Reshaping a nanobody against an archaeal 4Fe-4S dicluster domain protein

Our starting design is a 121-residue nanobody, modelled with its CDR2, CDR3 and part of its framework against an archaeal 4Fe-4S dicluster domain protein. All structures and effects of changes here are computed, not measured.

The target: MVTGVDDVGLENCIYCGACFRYCSLNAYKELDGMELKALVAAVARIARRGFRPEKDMQVKELLDRCTLQGDCDRVCPAMVRPFLRNKAAKKKIEEAGVCD

The starting nanobody: QVQLVESGGRLVQTGGSLRLSCAASGDTLYNYTLGWFRQAPGKEREFVAAIMWYGGPTYYADSVAGRFTISRDNAKNTVALQMNSLKPEDTAIYYCAATDVSRKHYLEPYWGQGTQVTVSS

Folding the sequences together gives this model.
Amino acid sequence: MVTGVDDVGLENCIYCGACFRYCSLNAYKELDGMELKALVAAVARIARRGFRPEKDMQVKELLDRCTLQGDCDRVCPAMVRPFLRNKAAKKKIEEAGVCD
Amino acid sequence: QVQLVESGGRLVQTGGSLRLSCAASGDTLYNYTLGWFRQAPGKEREFVAAIMWYGGPTYYADSVAGRFTISRDNAKNTVALQMNSLKPEDTAIYYCAATDVSRKHYLEPYWGQGTQVTVSS
């Protein structure tokens, strides 16, 4: 049995935010370093624990900008798979039934 | 198609310094995110340091910050790790890794074969 989040070694993530900072779509260029770090942590938490509509809607709005291009895996300094993290978090949001 | 070869690992005493080097062949490293990782016996491989492509920022594990410096030399097609104030817990096999940021799809990082660093008390 395989869970997508556990299989990508997110324990090795250094929470630097590079995966969002260097998004090829420039989708996050207005966020500062602390905001990017917080976004990494929040998306990872959703991927592992699930989506909480009353707490996580702002994170969902930011994550919705991700089109799953995969650029984040290529720029990750810790060489983990942020693409799979984002995909898993999007799946958790979908499972929660939040329509956009 | 990129080959990475680490060198410079050896036995050093606590408090000493050592410089590791990683030479690449098969492609130029300009468009690569480069990193150093290490693995001690019985432990999982852990992140040590990285330098982003071109002249991008550097990142360090908390355990080595202030003691280790990663650098690249695009003319020599190498990446280096300067290790100062070495401690016995720095003992490990050190691996060089490279991820091609110019590709449109995921490729696994290239890894070197490793070089042994041993820090004696």

Numbering is sequential along each chain, not by an antibody scheme. The nanobody's framework residues Phe37 and Phe47 cover the target's loop residues Ile14, Pro77, Ala78 and Met79. CDR2 reaches Ile14, Cys16, Pro77 and the helical Tyr22 and Val75, while CDR3 lies along Asp73, Arg74, Met79 and Arg81. Every change is to the nanobody, and each candidate is built on, and compared with, the best design so far.

1. We begin with p.Tyr59Ser/p.Pro109Tyr. Tyr59 in CDR2 covers the target's Ile14, Cys16 and Pro77, and Pro109 in CDR3 rests on its Met79. The short version: likely much worse binding. No reliable placement emerges; losing a broad ring or crowding Met79 could each be responsible.

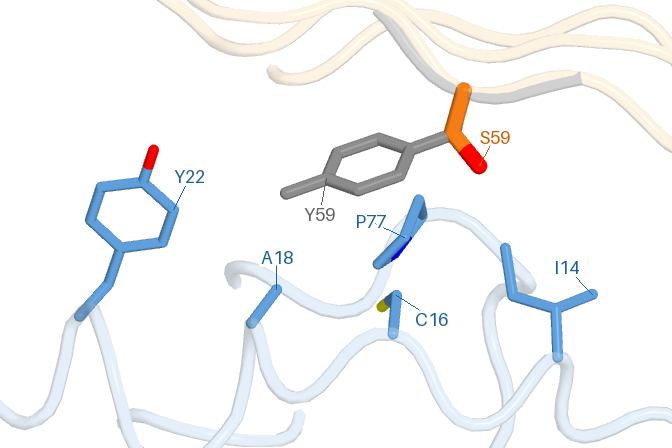
The p.Tyr59Ser change overlaid on the earlier pose near target Ile14, Cys16 and Pro77, with the old side chain gray, the new orange and the target blue. These views use one predicted model apiece and draw its polar contacts as dashes; the text goes by what most predictions agree on, which may be fewer bonds.

2. Next is p.Ala98Pro/p.Pro109Leu, in CDR3, where Ala98 grazes the target's Met79 and Pro109 lies against it. Note that predicted binding goes down sharply. The nanobody's position becomes uncertain, perhaps because adding one proline and removing another disturbs the loop's shape.

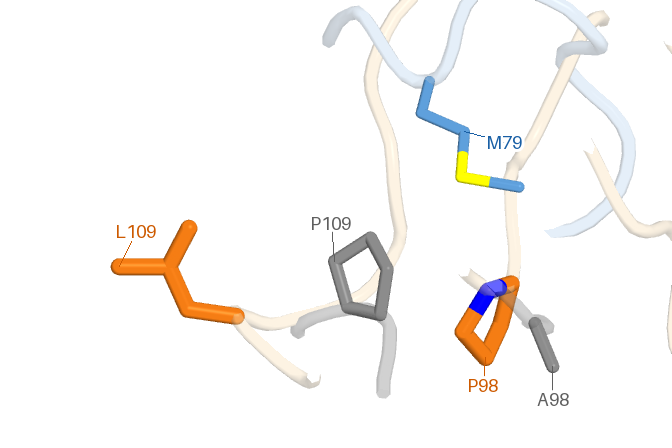
The p.Ala98Pro/p.Pro109Leu changes overlaid on the earlier pose beside target Met79.

3. In p.Gly35Lys/p.Pro57Met, CDR1's Gly35 skims the target's Met79 and CDR2's Pro57 skims its Tyr22. We log this binder as likely far looser than the best design so far. It has no dependable pose, and a long, charged lysine may not fit where glycine sits.

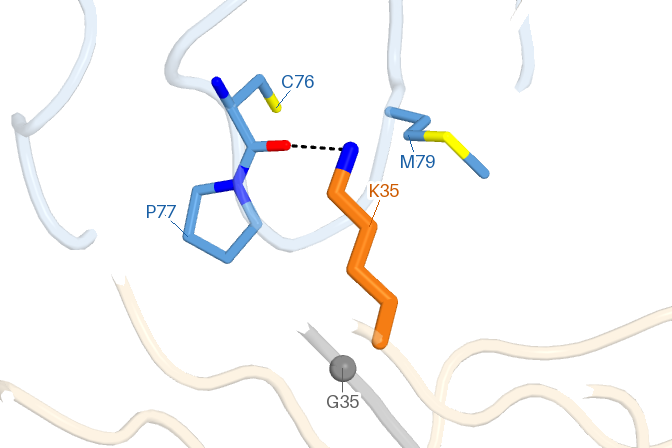
The p.Gly35Lys change near target Cys76, Pro77 and Met79.

4. Take p.Pro57Val/p.Lys104Glu. Pro57 brushes the target's Tyr22, and Lys104 in CDR3 brushes its Arg74. The variant shows essentially unchanged predicted binding and is not kept. Both contacts stay marginal, which may be why even a charge reversal near arginine brings no evident gain.

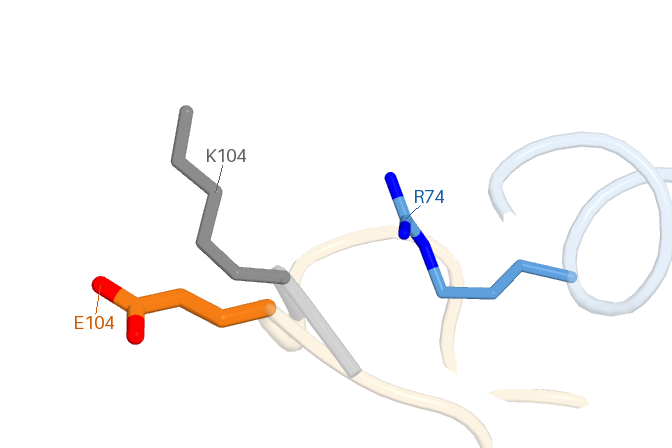
The p.Lys104Glu change beside target Arg74.

5. Now p.Asp100Ala/p.Tyr106Asp, in CDR3: Asp100 grazes the target's Arg74, while Tyr106 leans on its Asp73 and Arg81. Following these changes, modelled binding is about the same, so we retain the starting design. Asp106 only skims Arg74, which gains hydrogen bonds involving the backbone at nanobody positions 100 and 102 and at the Thr33 contact, but loses one with Arg103. Gains and losses may cancel.

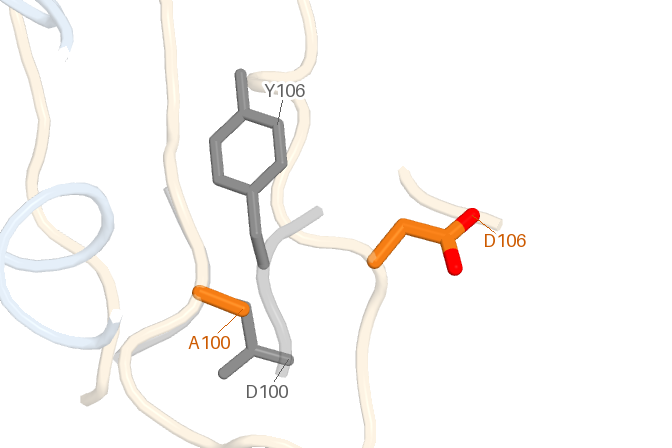
The p.Asp100Ala/p.Tyr106Asp changes, with the old binder overlaid on the new pose and no target residue near enough to draw.

6. Consider p.Tyr54Arg/p.Thr99Asn. Tyr54 in CDR2 has no lasting target contact, and Thr99 in CDR3 rests against the target's Arg74. In short, binding is likely better, and this becomes the best design so far. Asn99 hydrogen-bonds to the backbone of Asp73 and contacts Met79, while Arg54 stays unengaged. That points to the asparagine's amide, though neither change is tested alone.

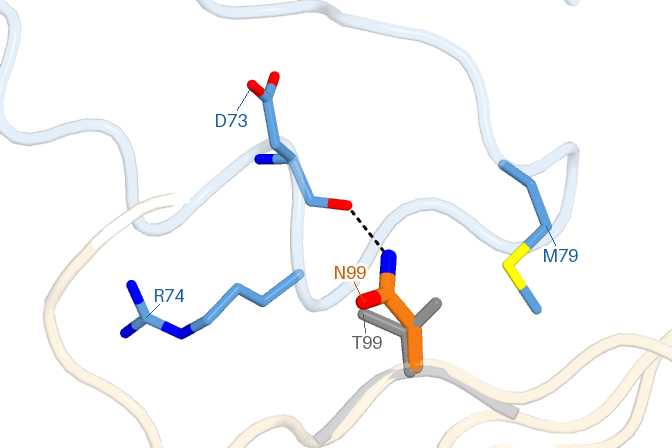
The p.Thr99Asn change among target Asp73, Arg74 and Met79.

7. With p.Ala50Leu/p.Lys104Asp, we alter Ala50 in CDR2, which meets the target's Pro77, and Lys104, at the fringe of its Arg74. Expected binding goes down steeply, and no convincing pose remains. Since glutamate was tolerated at 104, I suspect leucine crowds Pro77.

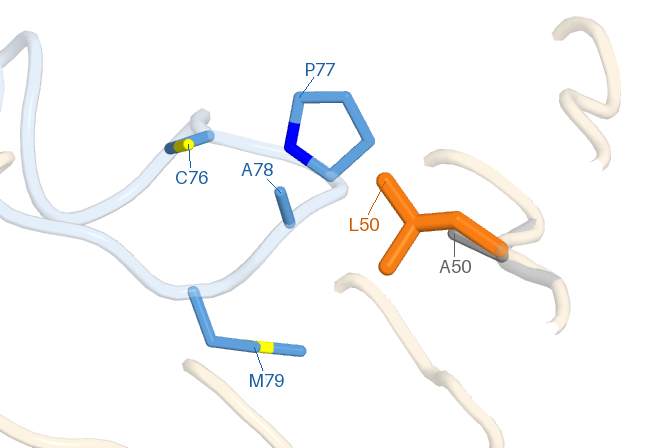
The p.Ala50Leu change overlaid on the earlier pose near target Pro77, Ala78 and Met79.

8. Then comes p.Val101Gly/p.Tyr106Leu. In CDR3, Val101 touches the target's Val75 and bonds through its backbone to Arg74; Tyr106 lies against Asp73 and Arg81. This binder is likely much looser than the best design so far. Its placement is unresolved. Tyr106 was replaced earlier without evident cost, so glycine's missing side chain and extra flexibility are plausible causes.

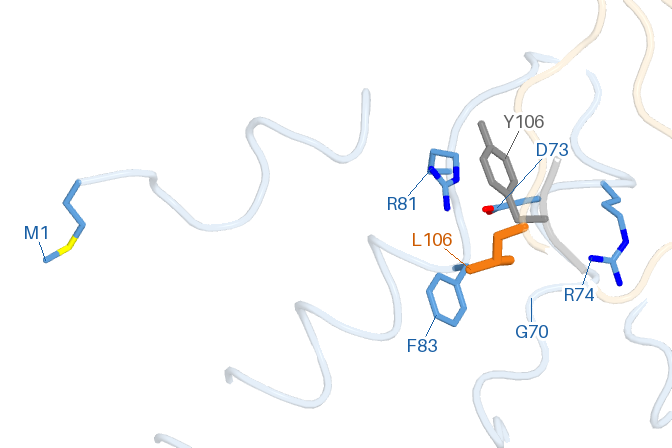
The p.Tyr106Leu change near target Asp73, Arg74 and Arg81.

9. In p.Trp53Phe/p.Arg103Gly, CDR2's Trp53 sits against the target's Tyr22 and Val75, and CDR3's Arg103 makes a backbone hydrogen bond to its Arg74. The variant shows better predicted binding, and both changes carry forward. Phe53 keeps the same partners, while Gly103 loses that bond. Nanobody residues Thr33, Met52 and Asn99 gain contact with Ala18 for Met52, Pro77 for Thr33 and Arg74 for Asn99, suggesting that smaller side chains let the surfaces settle together.

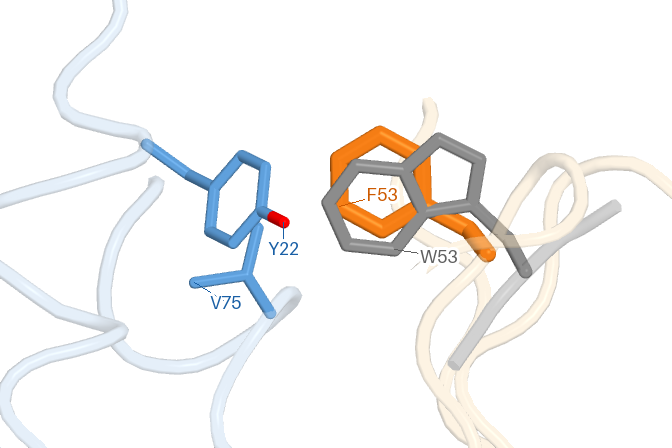
The p.Trp53Phe change against target Tyr22 and Val75.

10. We turn to p.Met52Phe/p.Ser102Arg. Met52 in CDR2 spans the target's Ala18, Tyr22, Val75 and Pro77; the backbone of Ser102 in CDR3 bonds to Arg74. Following these changes, predicted binding is reduced. Arg102 keeps the bond, but Phe52 misses Val75 and the nanobody's Tyr59 leaves Pro77. Flexible methionine may follow this surface better than a rigid ring.

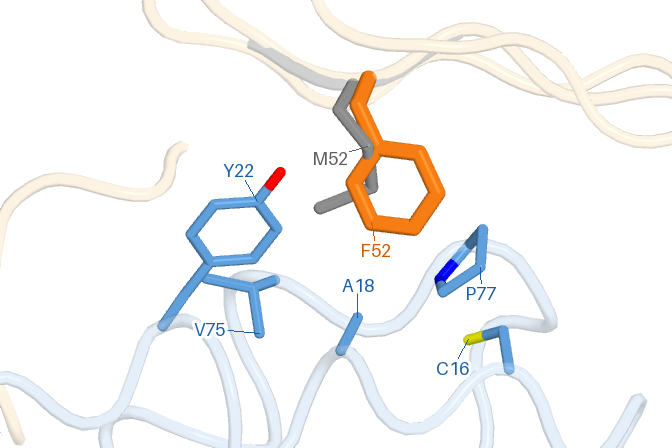
The p.Met52Phe change among target Ala18, Tyr22, Val75 and Pro77.

11. Here is p.Gly35Ser/p.Ala97Ser. Gly35 grazes the target's Met79, and Ala97 in CDR3 nestles against it. The short version: likely far worse binding. Ser35 bonds to Pro77's backbone, but Ser97 hardly reaches Met79, and the nanobody's Asn99 loses Met79 and its bonds to the Asp73 and Cys76 backbone. Hydroxyls here seem to disrupt more than they add.

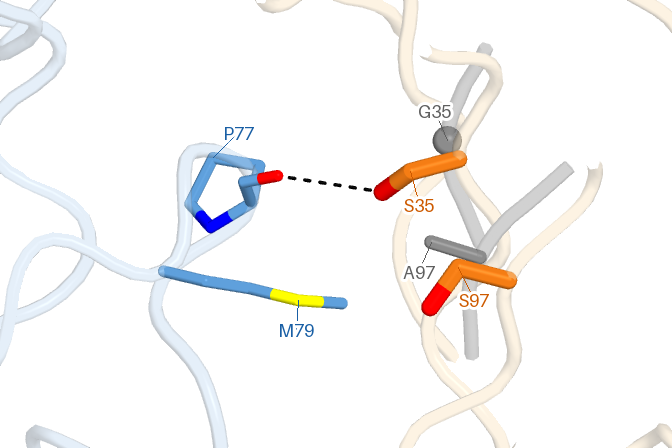
The p.Gly35Ser/p.Ala97Ser changes beside target Pro77 and Met79.

12. Next, p.Leu34Met/p.Lys104Pro. Leu34 in CDR1 skims the target's Met79, and Lys104 skims its Gln69, Gly70, Asp71 and Arg74. Predicted binding goes up, giving a new best design so far. Neither new residue makes much contact, but the nanobody's Thr33 now bonds to Val75's backbone, Asn99 bonds to Arg74, and His105 meets Gly70. Its Tyr106 releases Asp73 and Arg81, and Asp100 loses a backbone bond to Arg74. Proline may be reshaping CDR3.

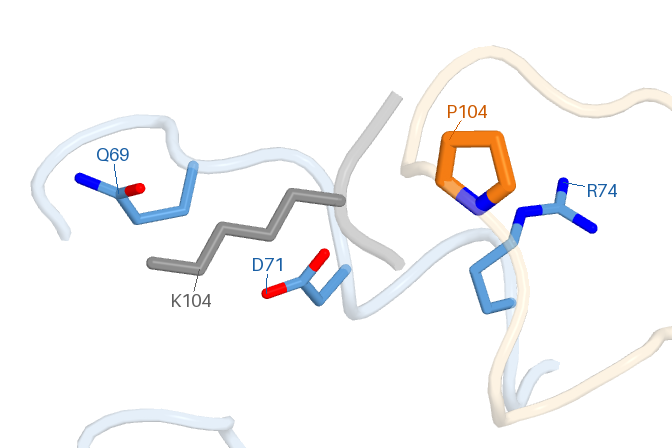
The p.Lys104Pro change near target Gln69, Asp71 and Arg74.

13. In p.Gly35Arg/p.Leu107Arg, Gly35 again just reaches the target's Met79, while Leu107 in CDR3 lies along Arg74 and bonds to it through the backbone. We log a binder likely far looser than the best design so far. Arg35 bonds to the Cys76 and Pro77 backbone, and Arg107 forms a salt bridge with Asp73 but approaches the like-charged Arg81. The pose shifts, pulling the nanobody's Thr33 from Val75 and Pro77 and Phe37 from Ala78, probably to accommodate the added bulk.

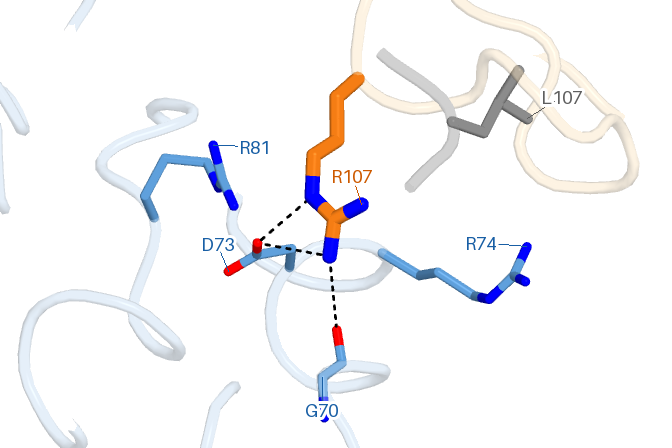
The p.Leu107Arg change among target Gly70, Asp73, Arg74 and Arg81.

14. Take p.Tyr59His/p.Asp100Leu. Tyr59 covers the target's Ile14, Cys16 and Pro77, and Asp100 brushes its Arg74. The variant shows much poorer predicted binding. Both replacements keep those contacts, although Val75 loses its links to the nanobody's Thr33 and Val101. The contacts hardly explain so large a drop.

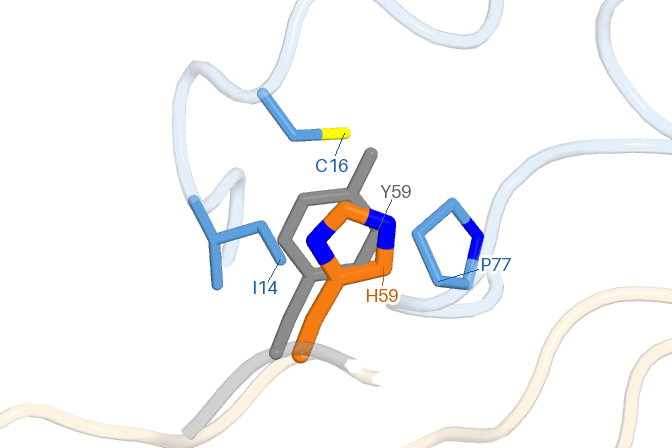
The p.Tyr59His change against target Ile14, Cys16 and Pro77.

15. Now p.Val101Thr/p.Gly103Leu: Val101 rests on the target's Val75, and Gly103 grazes its Arg74. Following these changes, modelled binding is reduced. Thr101 keeps Val75, Leu103 gains a backbone bond to Arg74, and Tyr106 returns to Asp73 and Arg81. But the nanobody's Asn99 and Leu107 lose their Arg74 bonds and His105 leaves Gly70, suggesting a less favorable CDR3 shape.

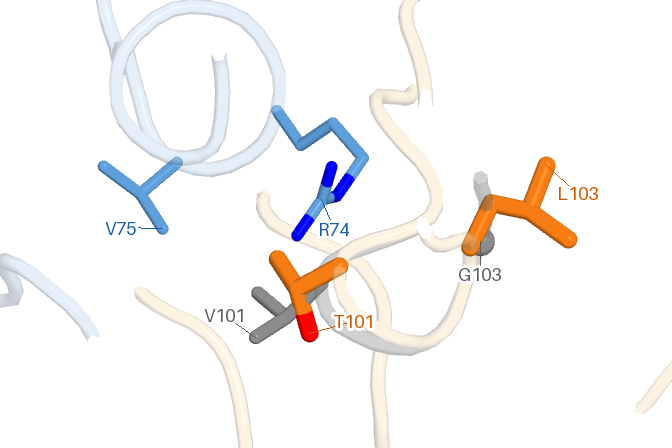
The p.Val101Thr/p.Gly103Leu changes beside target Arg74 and Val75.

16. Consider p.Asn99Glu/p.Val101Tyr. Asn99 bonds to the target's Arg74 and the backbone of Asp73 and Cys76, while Val101 touches Val75. In short, binding is likely much worse. Tyr101 still meets Val75, but Glu99 loses those bonds, plausibly because a carboxylate cannot donate to backbone carbonyls. The nanobody's Thr33 also leaves Val75 and Pro77.

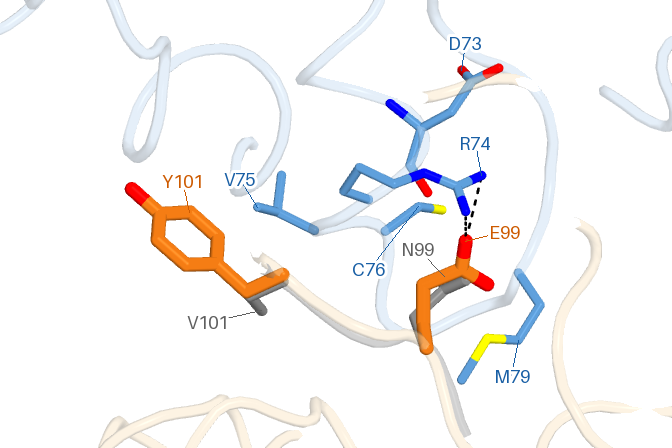
The p.Asn99Glu/p.Val101Tyr changes near target Asp73, Arg74, Val75 and Cys76.

The best design overall is candidate 12, carrying p.Leu34Met/p.Trp53Phe/p.Tyr54Arg/p.Thr99Asn/p.Arg103Gly/p.Lys104Pro. It has a confidently modelled interface and is predicted to bind far better than the start.

Its sequence: QVQLVESGGRLVQTGGSLRLSCAASGDTLYNYTMGWFRQAPGKEREFVAAIMFRGGPTYYADSVAGRFTISRDNAKNTVALQMNSLKPEDTAIYYCAANDVSGPHYLEPYWGQGTQVTVSS

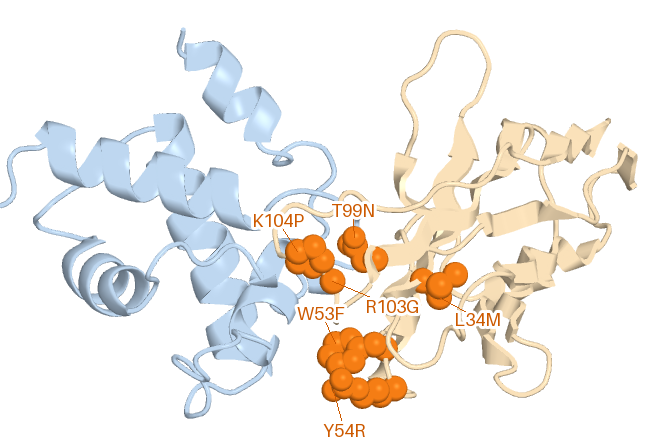
The final complex, with the target pale blue, the nanobody pale orange and the changed side chains as orange spheres.

So what does this target want? Remembering that changes came in pairs, the predictions favor a close, largely nonpolar fit. The target's Ile14, Cys16 and Pro77 suit the nanobody's Tyr59, with a small Ala50 beside Pro77. Its Tyr22 and Val75 suit flexible Met52 and aromatic Phe53, with Val101 also on Val75. Its Met79 is enclosed by Phe37, Ala97, Pro109 and Trp111.

Along the target's Asp73 to Cys76, the predictions favor neutral hydrogen-bonding partners, namely Asn99, Thr33 and the backbone of Leu107, in a design whose CDR3 carries Gly103 and Pro104. They argue against any of the side chains tried in place of Gly35, extra bulk at 50, a charge at 99, and replacing Tyr59, Val101 or Pro109. A new hydrogen bond or salt bridge appears to be worth little if it displaces the contacts around it.